The target was a Tat pathway signal sequence domain protein from Actinomycetes, possibly a single domain of it.

Target sequence: MSVSRFVKHTVPVALGGALATIALATAPASAASSGYVYSSGRGAEGWYYYGNGRVYANDIKVDGFGAVTQIFADDGRRLLTSVKDTGAKNGGSWKTPILFEGYHKIRACVYKTGHAPTKCGAMTRWHVD

Starting nanobody, numbered sequentially: QVQLVESGGGLVQAGDSLRLACAASGITVYNAVIGWFRQAPGKEREYIARIGARSNNAYYADSVKGRYTISRDNAKNTAYLQMNSLKPEDTANYYCAAAYRYYSGGTLIDKTYWGQGTQVTVSS

Co-folded model of the target and the binder:
């Protein structure tokens, strides 16, 4: 795995002002990561990680297909960015989009070069701060 | 038409500070998500920082946390990146980017804009 498995967590601290902010410095509580998404058949894995602003695609099956991860606006229709992974399994591929604030949807699919993605998994909704 | 124009790059020594500016036209920086990215020769473009639309919430990549500060001046329609304690590994082309959202004909449109970049070179 070329990226840390980071799950968003929030540490709500209300310990009398500035000391609460010190406790928050130990947690990346503001992470707006999508979690993992998979193509049907789980040949492709995708995610967005807040800490480095990357969207990832990882081809996790040796089956002649690549992986693609797609990010849509909240309507699930307007494709905003995508990233493909076509190489040998070596930690996947990534890019760094600039995304507007608000809810987005992400999914993973498989593809062959020159063809539309197939075996797309369910979309996962997440919030970008 | 939208333009983002970066300025403020140059040659500096390790430990120095620089302030980059991203002057925008055709959009308002208040209504945009503004981000900074960099790309060193032979490397992939790297996210550095962003500041949210209509908010002052700023987010930083781990590689620059504590050394860089993103800000904007809405009156000048300009975003800034303050870079302190510069290291030779900060040498790169630095790009400003914007995500902008608006209605057209009852439909939400998302647009992304990129500047042409400004070179920062940090000598040891």
């Amino acid at each position: 795995m070329s990226v840390s498995r980071f799950v968003k967590h929030t540490v709500p601290v209300a310990l009398g002002g500035a000391l609460a902010t010190i406790a928050l410095a130990t947690a990346p509580a503001s992470a707006a990561s999508s979690g993992y998404v998979y193509s049907s058949g789980r040949g492709a894995e995708g995610w967005y990680y807040y800490g480095n602003g990357r969207v990832y695609a990882n081809d996790i099956k040796v089956d002649g297909f690549g992986a693609v991860t797609q990010i849509f606006a909240d309507d699930g229709r307007r494709l905003l960015t995508s990233v493909k992974d076509t190489g040998a399994k070596n930690g996947g591929s990534w890019k760094t989009p600039i995304l507007f604030e608000g809810y987005h949807k992400i999914r993973a699919c498989v593809y062959k070069t020159g063809h539309a993605p197939t075996k797309c998994g369910a979309m996962t909704r997440w919030h970008v701060d | 038409q939208v333009q983002l124009v970066e300025s403020g790059g140059g040659l500096v020594q390790a430990g120095d500070s620089l302030r980059l500016a991203c002057a925008a036209s055709g959009i308002t920086v208040y209504n945009a998500v503004i981000g900074w990215f960099r790309q060193a020769p032979g490397k992939e473009r790297e996210y550095i920082a962003r500041i949210g639309a209509r908010s002052n919430n700023a987010y930083y990549a781990d590689s620059v946390k504590g050394r860089y500060t993103i800000s904007r001046d809405n009156a000048k329609n300009t975003a800034y990146l303050q870079m302190n304690s510069l290291k030779p590994e900060d040498t790169a082309n630095y790009y400003c980017a914007a995500a902008y959202r608006y209605y057209s004909g009852g439909t939400l449109i998302d647009k992304t804009y990129w500047g042409q970049g400004t070179q920062v070179t940090v000598s040891s």

All structures and binding outcomes here were computed, and none was measured experimentally.

## Mutant 1: A53G and D110S

In the binder, A53 of CDR2 lay against target F100, and its backbone hydrogen-bonded to target E101. D110 of CDR3 formed a salt bridge with target R78 and touched target L80. Predicted binding was much weaker after the two replacements, and no reliable binding arrangement emerged. Losing the salt bridge or loosening CDR2 with glycine could have been responsible.

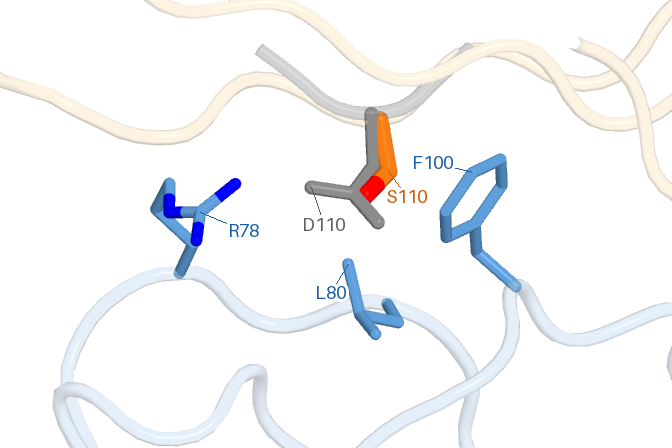
D110S overlaid on the parent's pose near target R78, L80 and F100, with the old side chain gray, the new one orange and target residues blue. Each close-up shows one of several predicted models, with close polar atoms joined by dashes; some don't hold up in repeat predictions, and the text doesn't count them.

## Mutant 2: A99L

Binder A99, in CDR3, rested against target I98, L99 and F100. Leucine was predicted to be helpful, and this mutant became the parent. It touched the same three residues, probably covering their nonpolar surface more fully. Elsewhere, binder N57 took over from A53 in hydrogen-bonding to target E101, and binder D110 reached target F100.

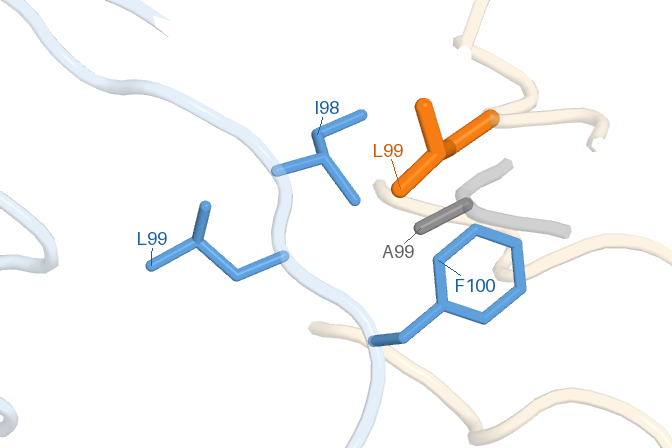
A99L beside target I98, L99 and F100.

## Mutant 3: R50A and R101W

Binder R50, in CDR2, grazed target Y48, L99, V128 and D129. Binder R101, in CDR3, leaned on target F100 near the like-charged target R78. The pair was predicted to be very harmful, leaving no credible pose. Any relief of charge repulsion was apparently outweighed by the loss of one or both arginines, or by tryptophan's bulk.

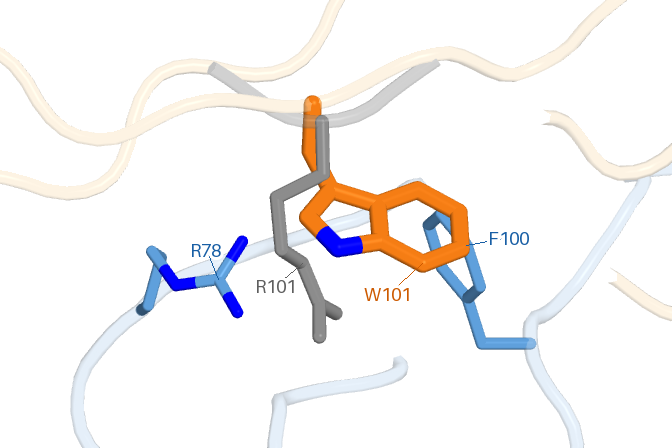
R101W superimposed on the parent's pose, with target R78 and F100.

## Mutant 4: L99Q and D110F

Binder L99 covered target I98, L99 and F100, while binder D110 paired with target R78 and touched target F100. With both replaced, predicted binding was far weaker and the complex could not be modelled reliably. Glutamine brought a polar amide to a hydrophobic patch, and phenylalanine could not form a salt bridge. Either might have been costly.

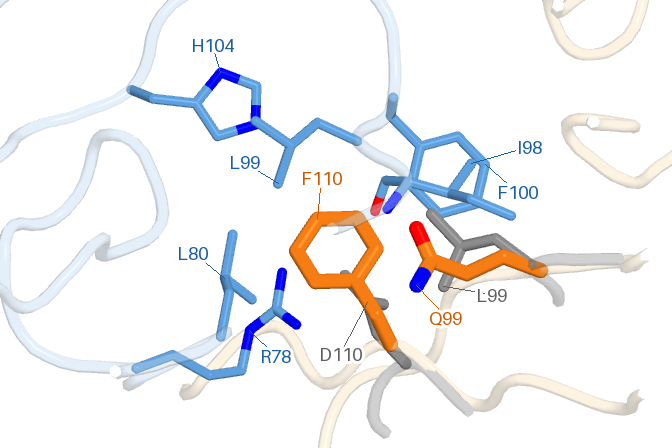
L99Q and D110F placed on the parent's pose, with target R78, L80, I98, L99, F100 and H104.

## Mutant 5: Y100F and R101S

In CDR3, binder Y100 only brushed target F100, whereas binder R101 lay against it, close to target R78. These replacements were predicted to be strongly harmful, and the binder's placement became uncertain. Serine may have been too short to cover the target's ring, although a role for the lost tyrosine hydroxyl could not be excluded.

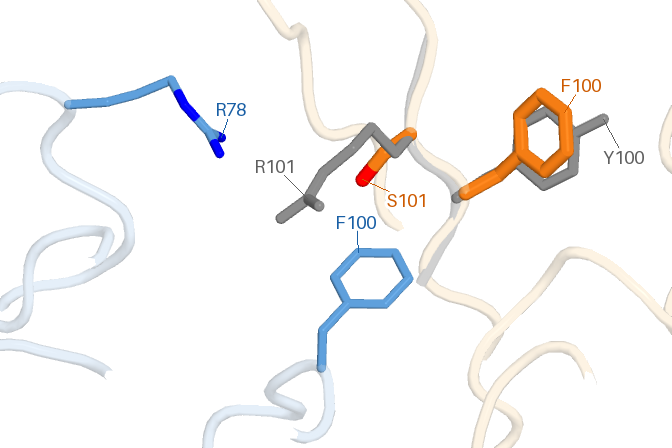
Y100F and R101S overlaid on the parent's pose near target R78 and F100.

## Mutant 6: A97W

Binder A97, at the base of CDR3, made only slight contact with target I98. Tryptophan gave much weaker predicted binding. It did press against I98, as did binder W114, but binder V33 lost that residue and binder Y47 lost target T96. The large ring probably displaced neighbours that already fitted well.

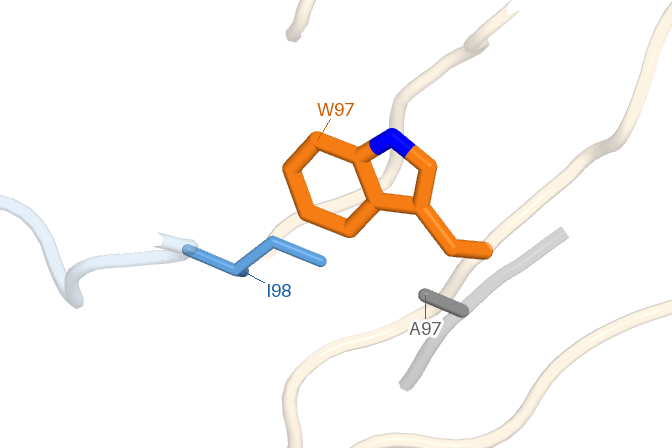
A97W beside target I98.

## Mutant 7: R50Y and L99H

Binder R50 lay at the fringe of target Y48, L99, V128 and D129, and binder L99 sat on the target's I98–F100 stretch. Predicted binding was far weaker for the double mutant, which had no dependable pose. Tyrosine removed a positive charge near target D129, and histidine made a hydrophobic contact more polar, but their effects could not be separated.

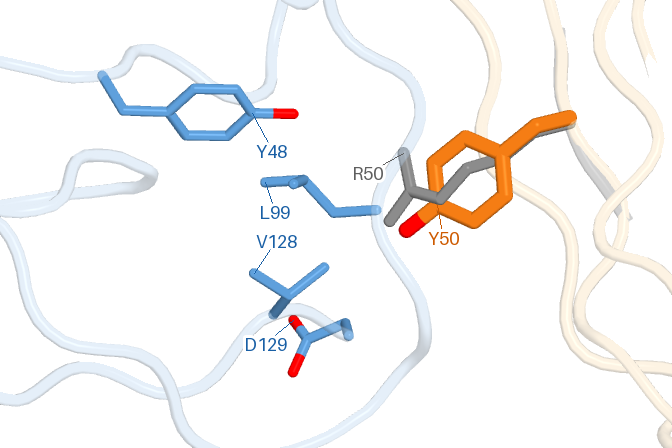
R50Y superimposed on the parent's pose, with target Y48, L99, V128 and D129.

## Mutant 8: N31P and L108Q

Binder N31, in CDR1, skimmed target F100, and binder L108, in CDR3, rested on target R78. Together the replacements were predicted to be harmful. P31 made no lasting target contact. Q108 still touched R78, but binder D110 lost both its salt bridge and its contact with target F100. Glutamine may have disturbed CDR3, or proline may have reshaped CDR1.

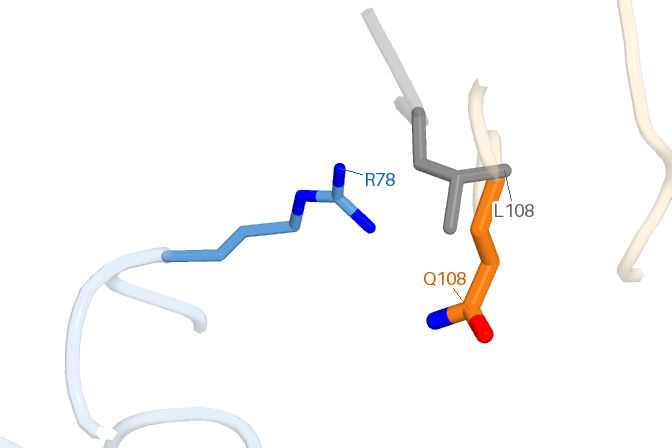
L108Q beside target R78.

## Mutant 9: N57E

Binder N57, in CDR2, hydrogen-bonded to target E101. Predicted binding was much weaker with glutamate, which kept no stable contact with the target. Repulsion was the likely cause, since a neutral hydrogen-bond donor had become a negative charge near target E101 and D129.

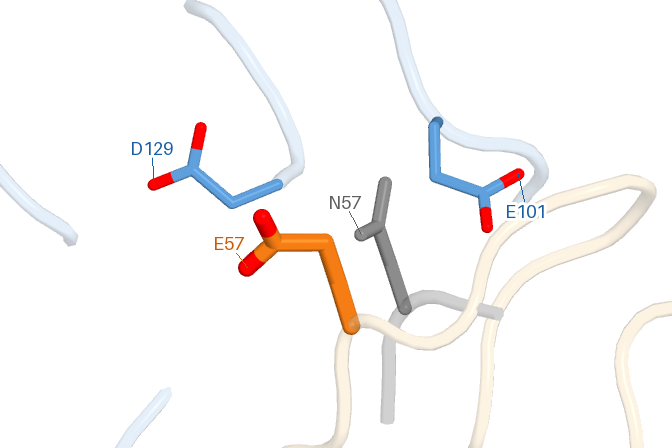
N57E with target E101 and D129.

## Mutant 10: R50I

Binder R50 had only glancing contacts with target Y48, L99, V128 and D129. Isoleucine was predicted to be very harmful, and no trustworthy pose was found. Such light contacts did not explain so large an effect. Arginine may have balanced the target's nearby negative charge or supported the binder's own loops.

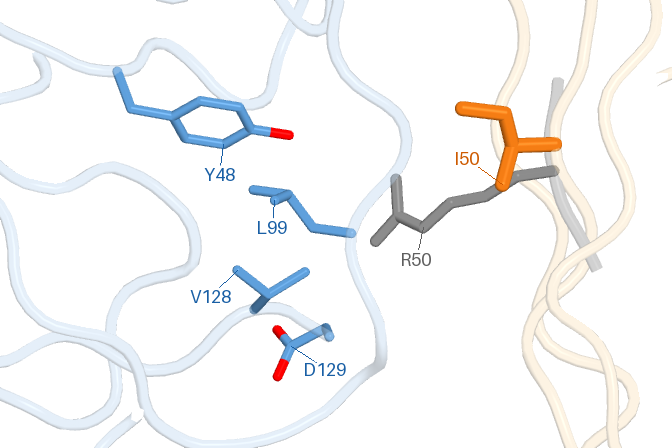
R50I with target Y48, L99, V128 and D129.

## Mutant 11: N57D and L108D

Binder N57 hydrogen-bonded to target E101, and binder L108 lay along target R78. The two aspartates made predicted binding far weaker. D57 sat close to the like-charged E101, consistent with the repulsion inferred for N57E. D108 scarcely reached R78 and formed no salt bridge, so it may have added to the loss.

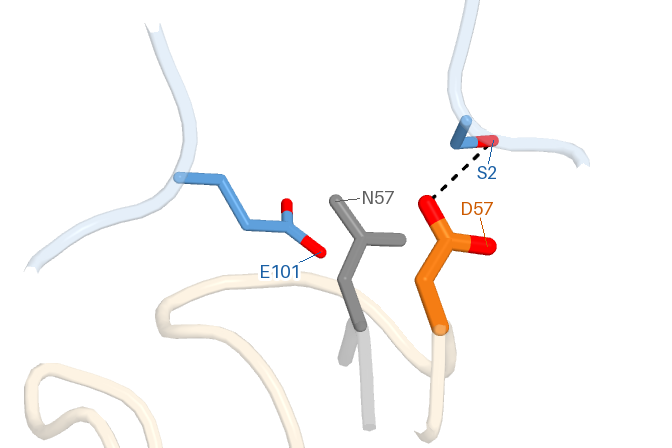
N57D with target S2 and E101.

## Mutant 12: R50S and A97K

Binder R50 lightly touched target Y48, L99, V128 and D129, and binder A97 just reached target I98. This combination was predicted to be severely harmful and yielded no convincing complex. The loss of arginine could have sufficed, although a long, charged lysine also seemed ill suited to the space beside I98.

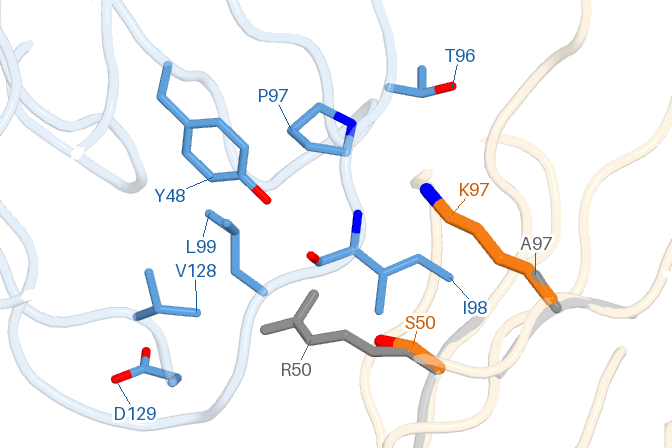
R50S and A97K placed on the parent's pose, with target Y48, T96, P97, I98, L99, V128 and D129.

## Mutant 13: G52N and N56D

Neither G52 nor N56, both in the binder's CDR2, had a persistent target contact. Predicted binding was stronger, and both replacements were carried into a new parent. Binder N52 hydrogen-bonded to target E101 and to the backbone of target D129, while binder N57 gave up its bond to E101. D56 made no lasting contact. The new amide was therefore the likelier source of the gain, though it was not tested alone.

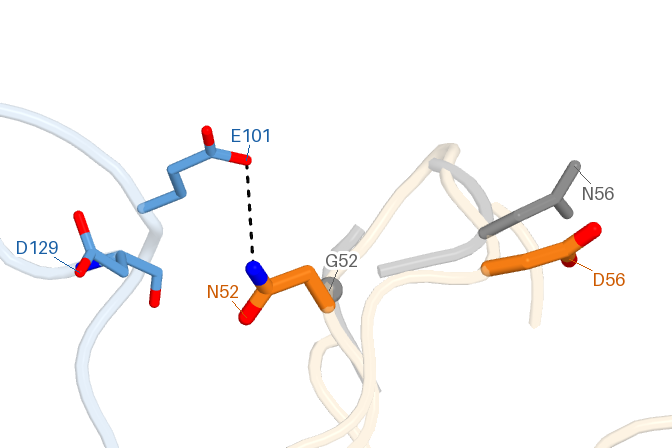
G52N and N56D with target E101 and D129.

## Mutant 14: R50K

In the new parent, binder R50 hydrogen-bonded to the backbone of target D129. Lysine was predicted to be harmless but no better, so arginine stayed. K50 bonded to the backbones of target L99 and D129. Set against the mutants carrying alanine, tyrosine, isoleucine or serine here, this suggested a need for a long, positively charged side chain.

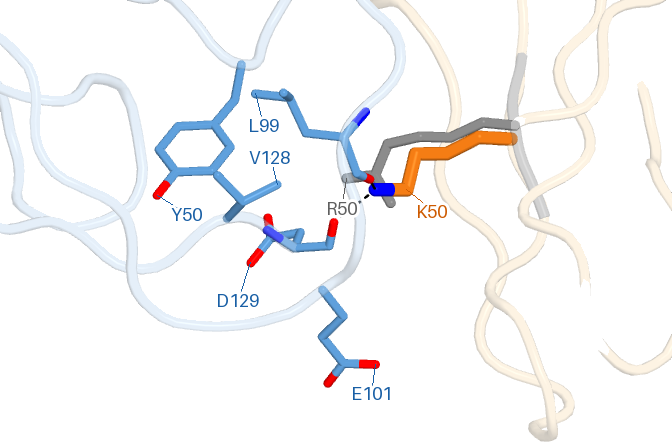
R50K with target Y50, L99, E101, V128 and D129.

## Mutant 15: A53S

Binder A53 sat against target F100. Serine left predicted binding essentially unchanged, and the parent was retained. S53 kept the contact and added no hydrogen bond to the target, suggesting that either small side chain fitted.

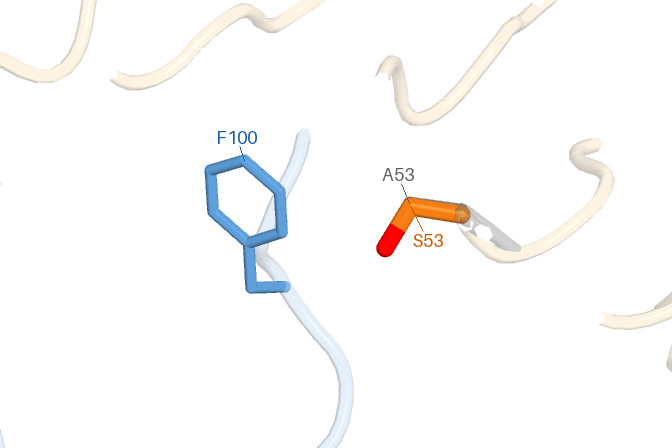
A53S beside target F100.

## Mutant 16: Y59F and L99A

Binder Y59, in CDR2, touched target D129, and binder L99 spanned target I98, L99 and F100. The two replacements were predicted to be harmful. F59 preserved its contact, whereas A99 met I98 and F100 but no longer reached target L99. Reversing A99L probably explained the decline, although the missing hydroxyl may have contributed.

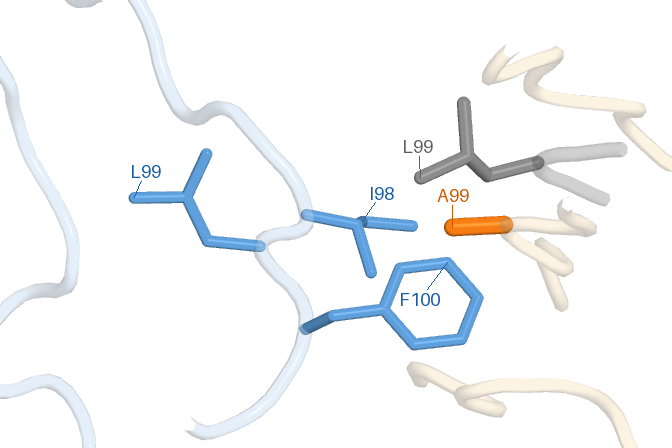
L99A beside target I98, L99 and F100.

## The resulting design

Mutant 13 was the best design overall. It carried A99L, G52N and N56D, had a confidently modelled interface, and was predicted to bind much more strongly than the starting nanobody.

Final sequence: QVQLVESGGGLVQAGDSLRLACAASGITVYNAVIGWFRQAPGKEREYIARINARSDNAYYADSVKGRYTISRDNAKNTAYLQMNSLKPEDTANYYCAALYRYYSGGTLIDKTYWGQGTQVTVSS

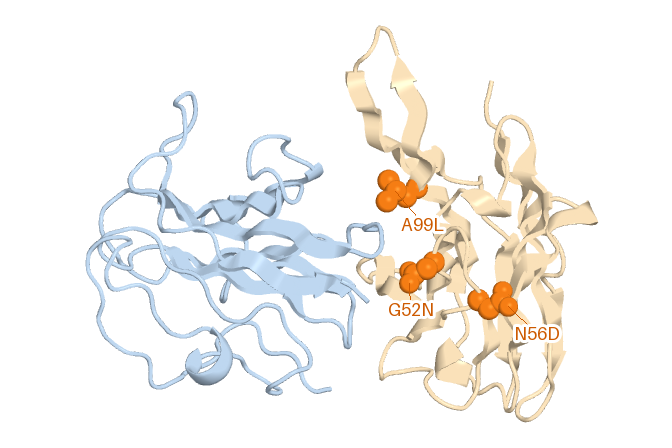
The whole final complex, with the target pale blue, the binder pale orange and side chains that differ from the start as orange spheres.

The predictions favored close hydrophobic coverage of the target's I98–F100 loop. Leucine at binder position 99 did this better than alanine, alongside binder V33, F37 and R101, with alanine or serine at 53 and a small residue at 97. Framework residues extended the interface, with binder E44 on target W94, Y47 on target N52, G53 and T96, and D62 on target Y49 and G51.

Around target E101 and D129, the predictions favored hydrogen-bond donors: arginine or lysine at binder position 50 and, probably, asparagine at 52. Against target R78, they favored keeping binder D110 for its salt bridge and L108 for packing, though these positions, like R101, were changed only in double mutants.

The clearest things to avoid were an acid at binder position 57, a bulky ring at 97 and loss of the positive charge at 50. Polar residues at 99 also looked unfavorable, but were never tested alone.